User: A phenylalanine in a loop, flanked by arginine and aspartate, marks this site on a DUF3297 family protein from unclassified Hydrogenophaga. How does this antibody Fv meet it?

Target: MNDTTSPSRPPLPDHLSIDARSPHHVAAVFEHDIGIHFNGKERFDVVEYCISEGWVKVPSGKTLDRKGNPLLIKLKGQVEAFYK

Starting heavy and light chains: VH: EVQLVESGPSLVKPSQTLSLTCSVTGDSITSHSWNWIRKFPGNKLEFMGYILFNGATYYKPSLKSRISITRDTSKNQYFLQLNSVTAEDTATYYCARSWSYLSPSGAYFDYWGQGTSVTVSS VL: DIQMTQTTSSLSASLGDGITISCRASQDISNVLNWYQQKPDGTVKLLIYYANNLQSGVPSRFSGSGSGTDYSLTISNLEQEDIATYFCQQGYTRPITFGGGTKLEIK

Backbone model:
Amino acid sequence: MNDTTSPSRPPLPDHLSIDARSPHHVAAVFEHDIGIHFNGKERFDVVEYCISEGWVKVPSGKTLDRKGNPLLIKLKGQVEAFYK
Amino acid sequence: EVQLVESGPSLVKPSQTLSLTCSVTGDSITSHSWNWIRKFPGNKLEFMGYILFNGATYYKPSLKSRISITRDTSKNQYFLQLNSVTAEDTATYYCARSWSYLSPSGAYFDYWGQGTSVTVSS
Amino acid sequence: DIQMTQTTSSLSASLGDGITISCRASQDISNVLNWYQQKPDGTVKLLIYYANNLQSGVPSRFSGSGSGTDYSLTISNLEQEDIATYFCQQGYTRPITFGGGTKLEIK
């Protein structure tokens, strides 16, 4: 583990998913407020990101499925994650 | 379609535990985020906390020592417990749905229950 | 905590008029500002999310504007059903906070 990070705040992973069933779900991160910049601008609707591959998954506009969930799309670009 | 309904006692005595149930239809509580919000006399709204689709919780710091939010996924219900209540906890309690994103920022409540009035009095 | 202020606690207007309700945040909230309507029967509905996005099923006479710390809800062509209390809410950082509400009455 990277020793330059505060003991109370783990390093933000390269790949992070909100989905607890994903191998990229890291529960300790969600104890903190995080933010995500996509192409230099903060986005609030990101459900999954990968910094090294350069993408985020976000809702696709206003189209909803039968449960009221928006369809997800992958956007390619520069991704940064940070603690608030 | 998506509906949330609060249920529980309308009167609770001081020092007791307030227990409320939110019953959800039209969506699974294993998606989205599920919140408790209360409105005091005088129209002040207070966000209390949430339980995420995966069971993780967040509590407003001022309530953290007294609050518990849990769920029963088989019944599609989630619950509020507020310990050691006083007259200052008298309010209308709402359950509400919000989106689940990586950032807890960006929350908005797209479906609300009708609210249940709770009075804390001797 | 981010304080949300709705300076006007009540407002009276006539059918067919337009009105604007203001909301101010104690710091920049990057347009993560939402508006809710609470009817007299206690029913609460989301009207506007992220400052200016109209929620599905909400009449187009409702609109939102603003940025930074200053936000507004505009209701044009007022109808009887618009009698309600209107709340703003920031979702930029936890804990989530609400404005004190603006009660709309129609003469």

Advisor: That residue is target F44, numbering each chain sequentially rather than by an antibody scheme. Light-chain V32 and Y92 and heavy-chain Y101 and S105 gather around it, while heavy-chain L102 sits among target L16, I18, F30, I36, V46 and Y49. Every structure and binding effect here comes from computation, not experiment. Each variant is compared with the template, the best design so far.

User: What do heavy-chain Y101D and S105T do with light-chain Y50D?

Advisor: They bring a large predicted loss. Heavy-chain Y101 lies across target F44 through V47 and P59, whereas aspartate only grazes the area, and T105 lacks serine's hydrogen bond to target K84. Trading rings for negative charges near target D45 probably hurts.

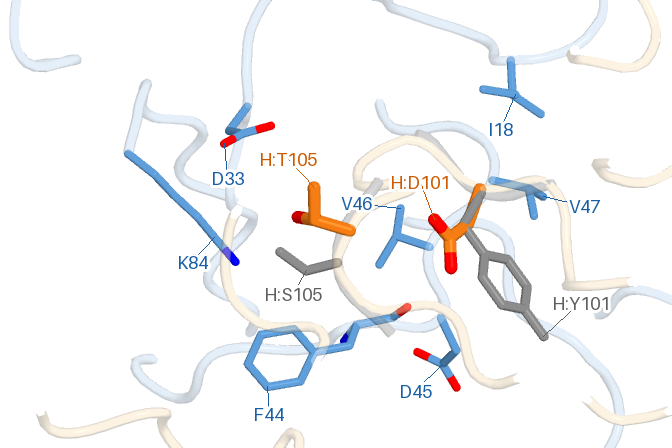
Heavy-chain Y101D and S105T near target F44, D45 and K84, with old side chains gray, new ones orange and the target blue. Throughout, dashed lines are the polar contacts of just the one model drawn; a bond that most other predictions lack is treated as absent in the text.

User: And heavy-chain F53N, A56L and S103R?

Advisor: The modelled interaction gets stronger, making this the template. In the heavy chain, N53 trades packing against target I18 for a hydrogen bond to its backbone, L56 reaches target A27 and F30, and R103 forms a salt bridge with target E42 despite nearby K84. Any of these could contribute.

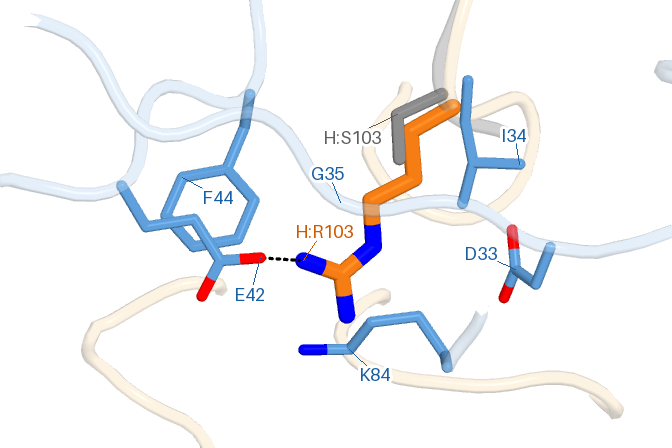
Heavy-chain S103R among target I34, E42, F44 and K84.

User: What about heavy-chain N53V and L102N with light-chain Q55Y?

Advisor: The predicted loss is large. The antibody shifts, heavy-chain V53 cannot keep the hydrogen bond to target I18, and N102 gives up leucine's hydrophobic pocket, which likely suits a polar amide poorly. Light-chain Y55 finds no lasting contact.

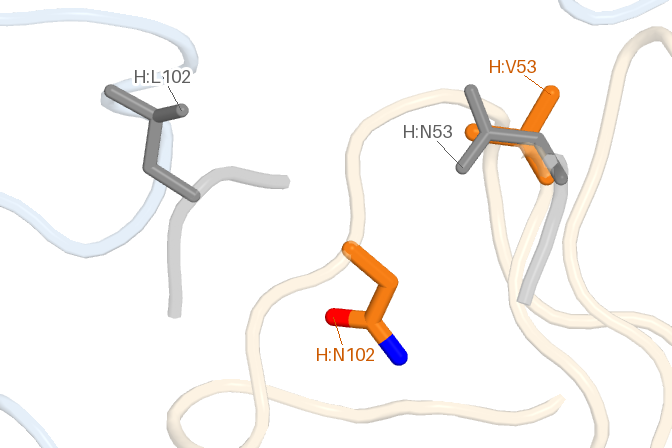
Heavy-chain L102N and N53V, with the old binder overlaid on the new pose.

User: Suppose we take heavy-chain L102M, S105G and Y108D.

Advisor: The modelled interaction gets much weaker. Heavy-chain M102 stays in the pocket but misses target I18 and I36, and G105 drops a hydrogen bond to target D33. Heavy-chain D108 turns a hydrogen bond with target K62 into a salt bridge, apparently without compensating.

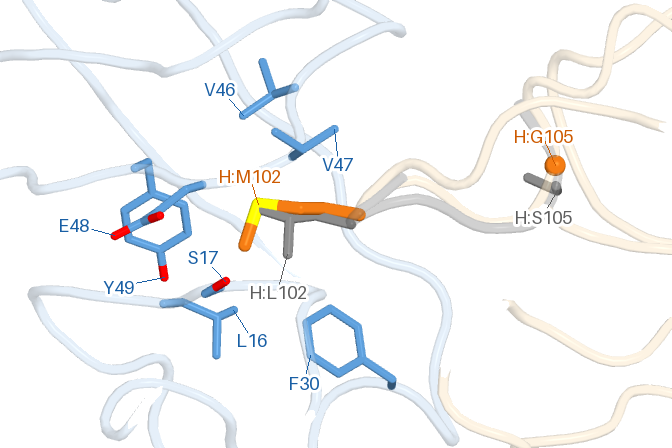
Heavy-chain L102M and S105G, with target L16, F30, V46 and Y49.

User: Heavy-chain S100E with light-chain R94L?

Advisor: That is a predicted loss. Heavy-chain E100 presses closer to target I18, placing charge against a hydrophobic side chain. Light-chain L94 loses arginine's hydrogen bond to the target E31 backbone, though its own backbone bonds to target D33. Removing positive charge beside these acids may cost something.

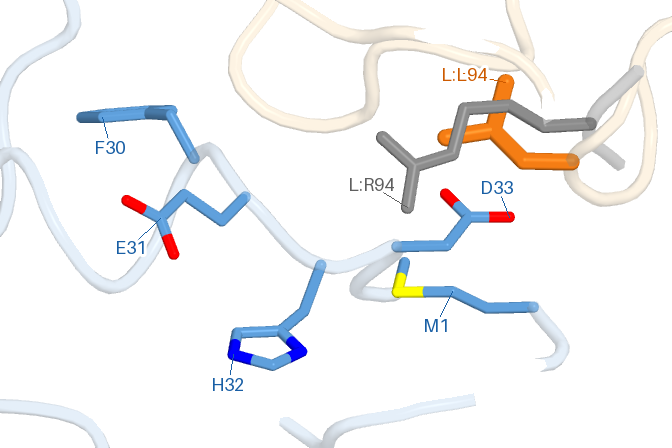
Light-chain R94L beside target E31 and D33.

User: How do heavy-chain W99M and Y101F fare?

Advisor: They give a predicted gain and join the template. Heavy-chain M99 keeps target P70 but releases L64, while F101 keeps target D45, V47 and P59 but releases F44. Heavy-chain R97 gains a hydrogen bond to the target G68 backbone, so the smaller side chains may let the loop settle better.

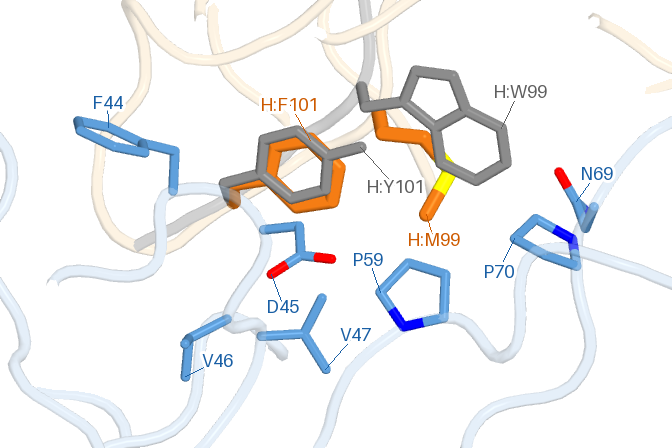
Heavy-chain Y101F and W99M near target V47, P59 and P70.

User: What follows from heavy-chain L56M, R97F and Y111F?

Advisor: A much weaker modelled interaction. Heavy-chain M56 still covers target F30 and E31, but F97 cannot replace arginine's hydrogen bonds to the backbone of target K67 and G68, and F111 leaves G68. That target loop seems to need polar partners.

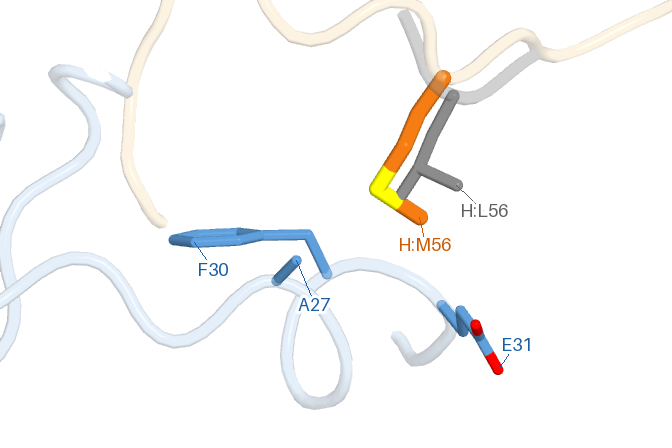
Heavy-chain L56M beside target A27, F30 and E31.

User: And heavy-chain G26N with S105N?

Advisor: Predicted binding is essentially unchanged, so the template stays. Before and after, these positions only brush target K67 and D33, respectively.

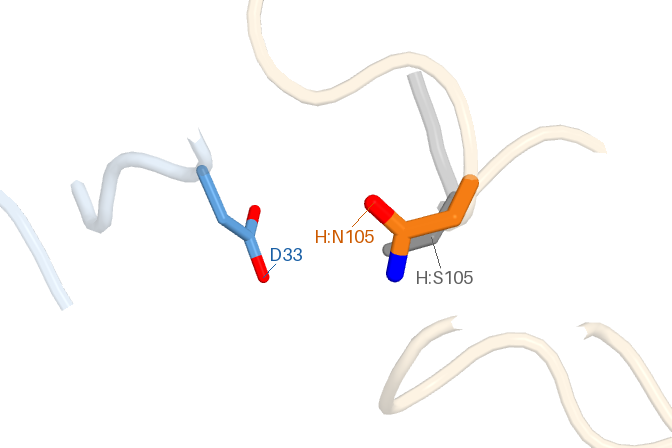
Heavy-chain S105N near target D33.

User: What about light-chain G91A and P95R?

Advisor: The modelled interaction strengthens, and both enter the template. Neither position holds a steady target contact, before or after. Heavy-chain M99 now reaches target P59, and R103 adds target G35 and a hydrogen bond to the I34 backbone. The effect may be indirect, through loop shape.

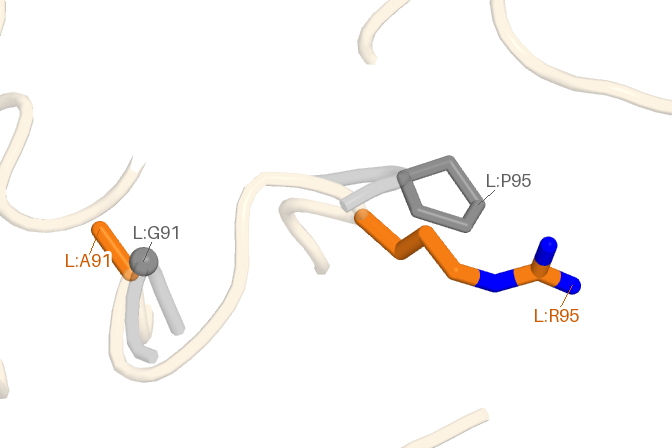
Light-chain G91A and P95R, with no target residue close enough to draw.

User: Heavy-chain S105F with light-chain S56M?

Advisor: A large predicted loss results. Heavy-chain S105 fits against target F44, but phenylalanine only skims it, perhaps being too bulky. Light-chain M56 adds target K62 to its L64 contact, while heavy-chain V2 and R97 lose hold of target K67.

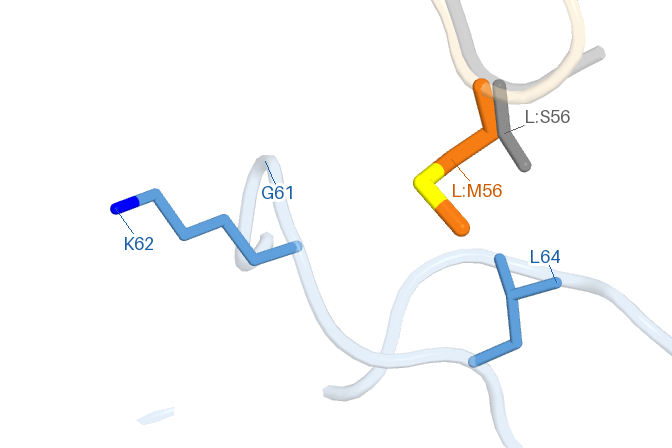
Light-chain S56M near target G61, K62 and L64.

User: What happens with heavy-chain N53F and R103S?

Advisor: The modelled interaction weakens sharply. Heavy-chain F53 touches target I18 without the hydrogen bond, and neighbouring N54 loses target H25. Heavy-chain S103 bonds to target D33 but is too short to replace arginine's E42 salt bridge and packing along I34 through I36.

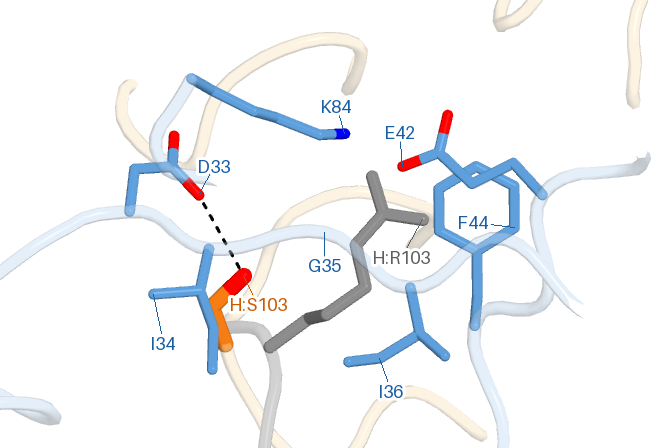
Heavy-chain R103S among target D33, I34, E42 and F44.

User: And heavy-chain S100H with Y108L?

Advisor: Here the predicted loss is large. Heavy-chain H100 adds target F30 to its I18 contact, and L108 drops a faint contact with target P59. Heavy-chain M99 and R103 both lose packing, suggesting a disturbed loop.

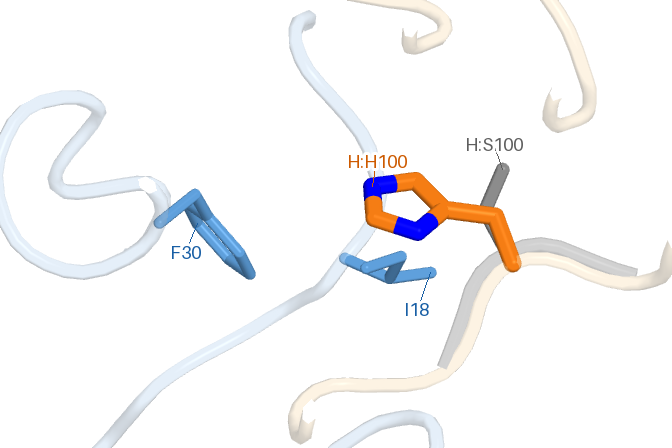
Heavy-chain S100H beside target I18 and F30.

User: What of heavy-chain L102N with light-chain Y92I?

Advisor: The modelled interaction is far weaker. No reliable binding arrangement emerges, so the new contacts are unknown. The replacements remove the pocket leucine and a ring against target F44, and either could matter.

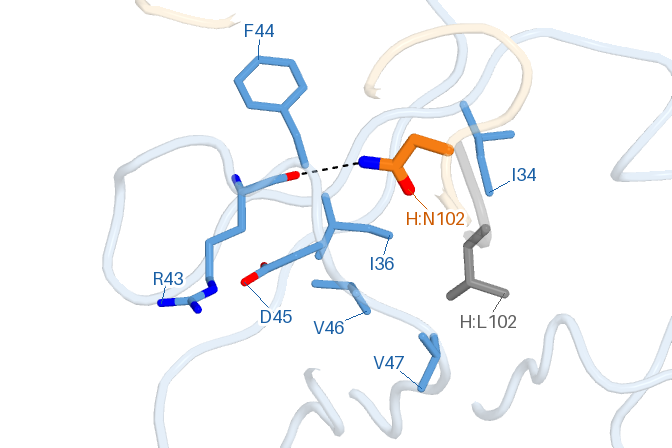
Heavy-chain L102N with target I36, F44, V46 and V47.

User: Heavy-chain N53Y with light-chain V32W and Y49S?

Advisor: They produce a large predicted loss. Heavy-chain Y53 meets target I18 and H25 but forfeits the backbone hydrogen bond, and N54 loses H25. Light-chain W32 extends from target F44 to D45, while S49 lacks tyrosine's bond to the target G61 backbone. Added packing seemingly cannot repay those bonds.

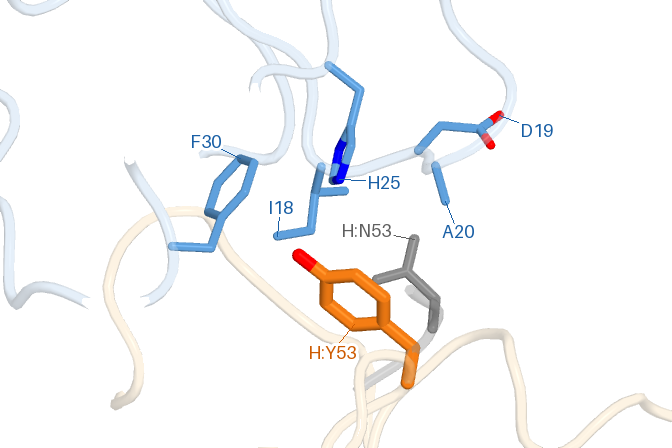
Heavy-chain N53Y near target I18, A20 and H25.

User: How about heavy-chain N53F, F101Y and P104G?

Advisor: The modelled interaction gets weaker. Heavy-chain Y101 regains target F44, and G104 swaps packing against target D33 for a hydrogen bond from its backbone. Heavy-chain F53 spreads over target I18, A20 and H25 but again loses the I18 hydrogen bond, a plausible cause.

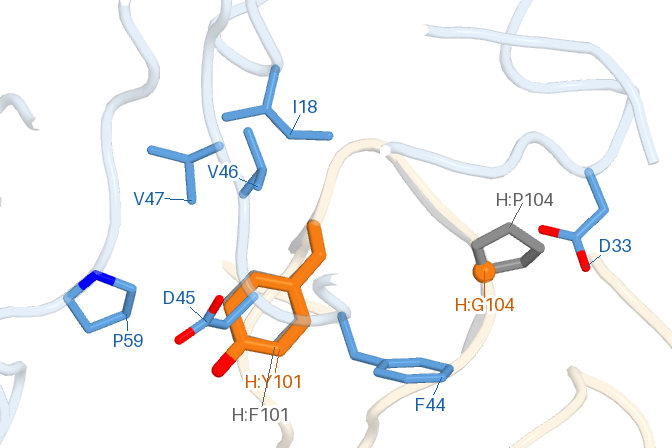
Heavy-chain F101Y and P104G near target D33, F44 and V47.

User: And heavy-chain F101L with light-chain Y49S?

Advisor: The pair gives a predicted loss. Heavy-chain L101 keeps target D45 but loses V47 and P59, which a flat ring probably spans better. Light-chain S49 also gives up the bond to target G61.

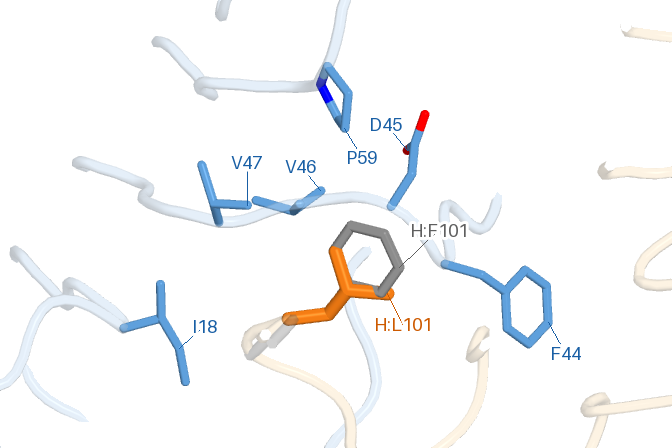
Heavy-chain F101L near target D45, V47 and P59.

User: What do heavy-chain G26V, S105N and Y111A do?

Advisor: The modelled interaction holds about level, leaving the template in place. Heavy-chain V26 gains target K67 as V2 loses it, N105 keeps target F44, and A111 leaves target G68. That ring looks dispensable, which points toward heavy-chain R97F in the earlier loss.

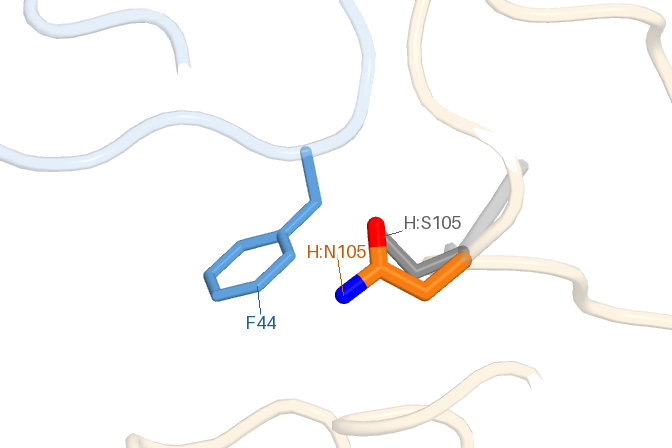
Heavy-chain S105N against target F44.

User: Which design comes out best?

Advisor: The template with heavy-chain F53N, A56L, W99M, Y101F and S103R and light-chain G91A and P95R. It shows a large predicted gain over the start, with a confidently modelled interface.

Its sequence: VH: EVQLVESGPSLVKPSQTLSLTCSVTGDSITSHSWNWIRKFPGNKLEFMGYILNNGLTYYKPSLKSRISITRDTSKNQYFLQLNSVTAEDTATYYCARSMSFLRPSGAYFDYWGQGTSVTVSS VL: DIQMTQTTSSLSASLGDGITISCRASQDISNVLNWYQQKPDGTVKLLIYYANNLQSGVPSRFSGSGSGTDYSLTISNLEQEDIATYFCQQAYTRRITFGGGTKLEIK

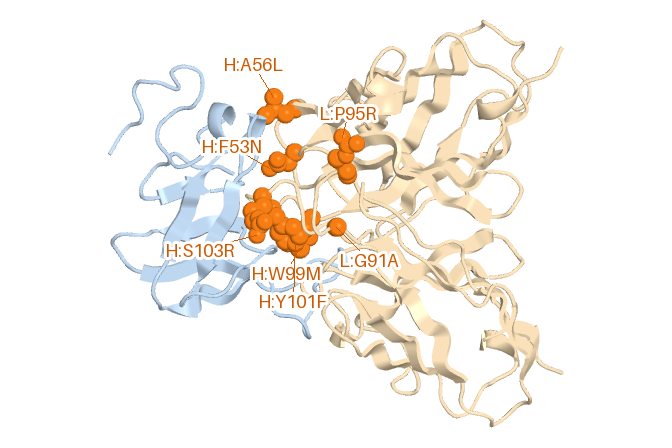
The final complex, target pale blue and binder pale orange, with side chains that differ from the start as orange spheres.

User: What does this target want from a binder?

Advisor: The predictions favor heavy-chain L102 in the hydrophobic pocket, its backbone bonded to target V46, beside an aromatic ring at 101 covering target V47 and P59. Around this core they favor side chains that hydrogen-bond to the target's backbone: heavy-chain N53 to I18, R97 to K67 and G68, R103 to I34, and light-chain Y49 to G61. Heavy-chain R103 also pairs with target E42, while L56 covers target F30 and M99 covers target P59 and P70. Light-chain V32 and Y92 flank target F44.

They disfavor asparagine or methionine at heavy-chain 102, aspartate at 101, rings at 53, larger side chains at 100, and phenylalanine at 105, where serine or asparagine fits. Because the replacements come in groups, each single-position preference remains an inference.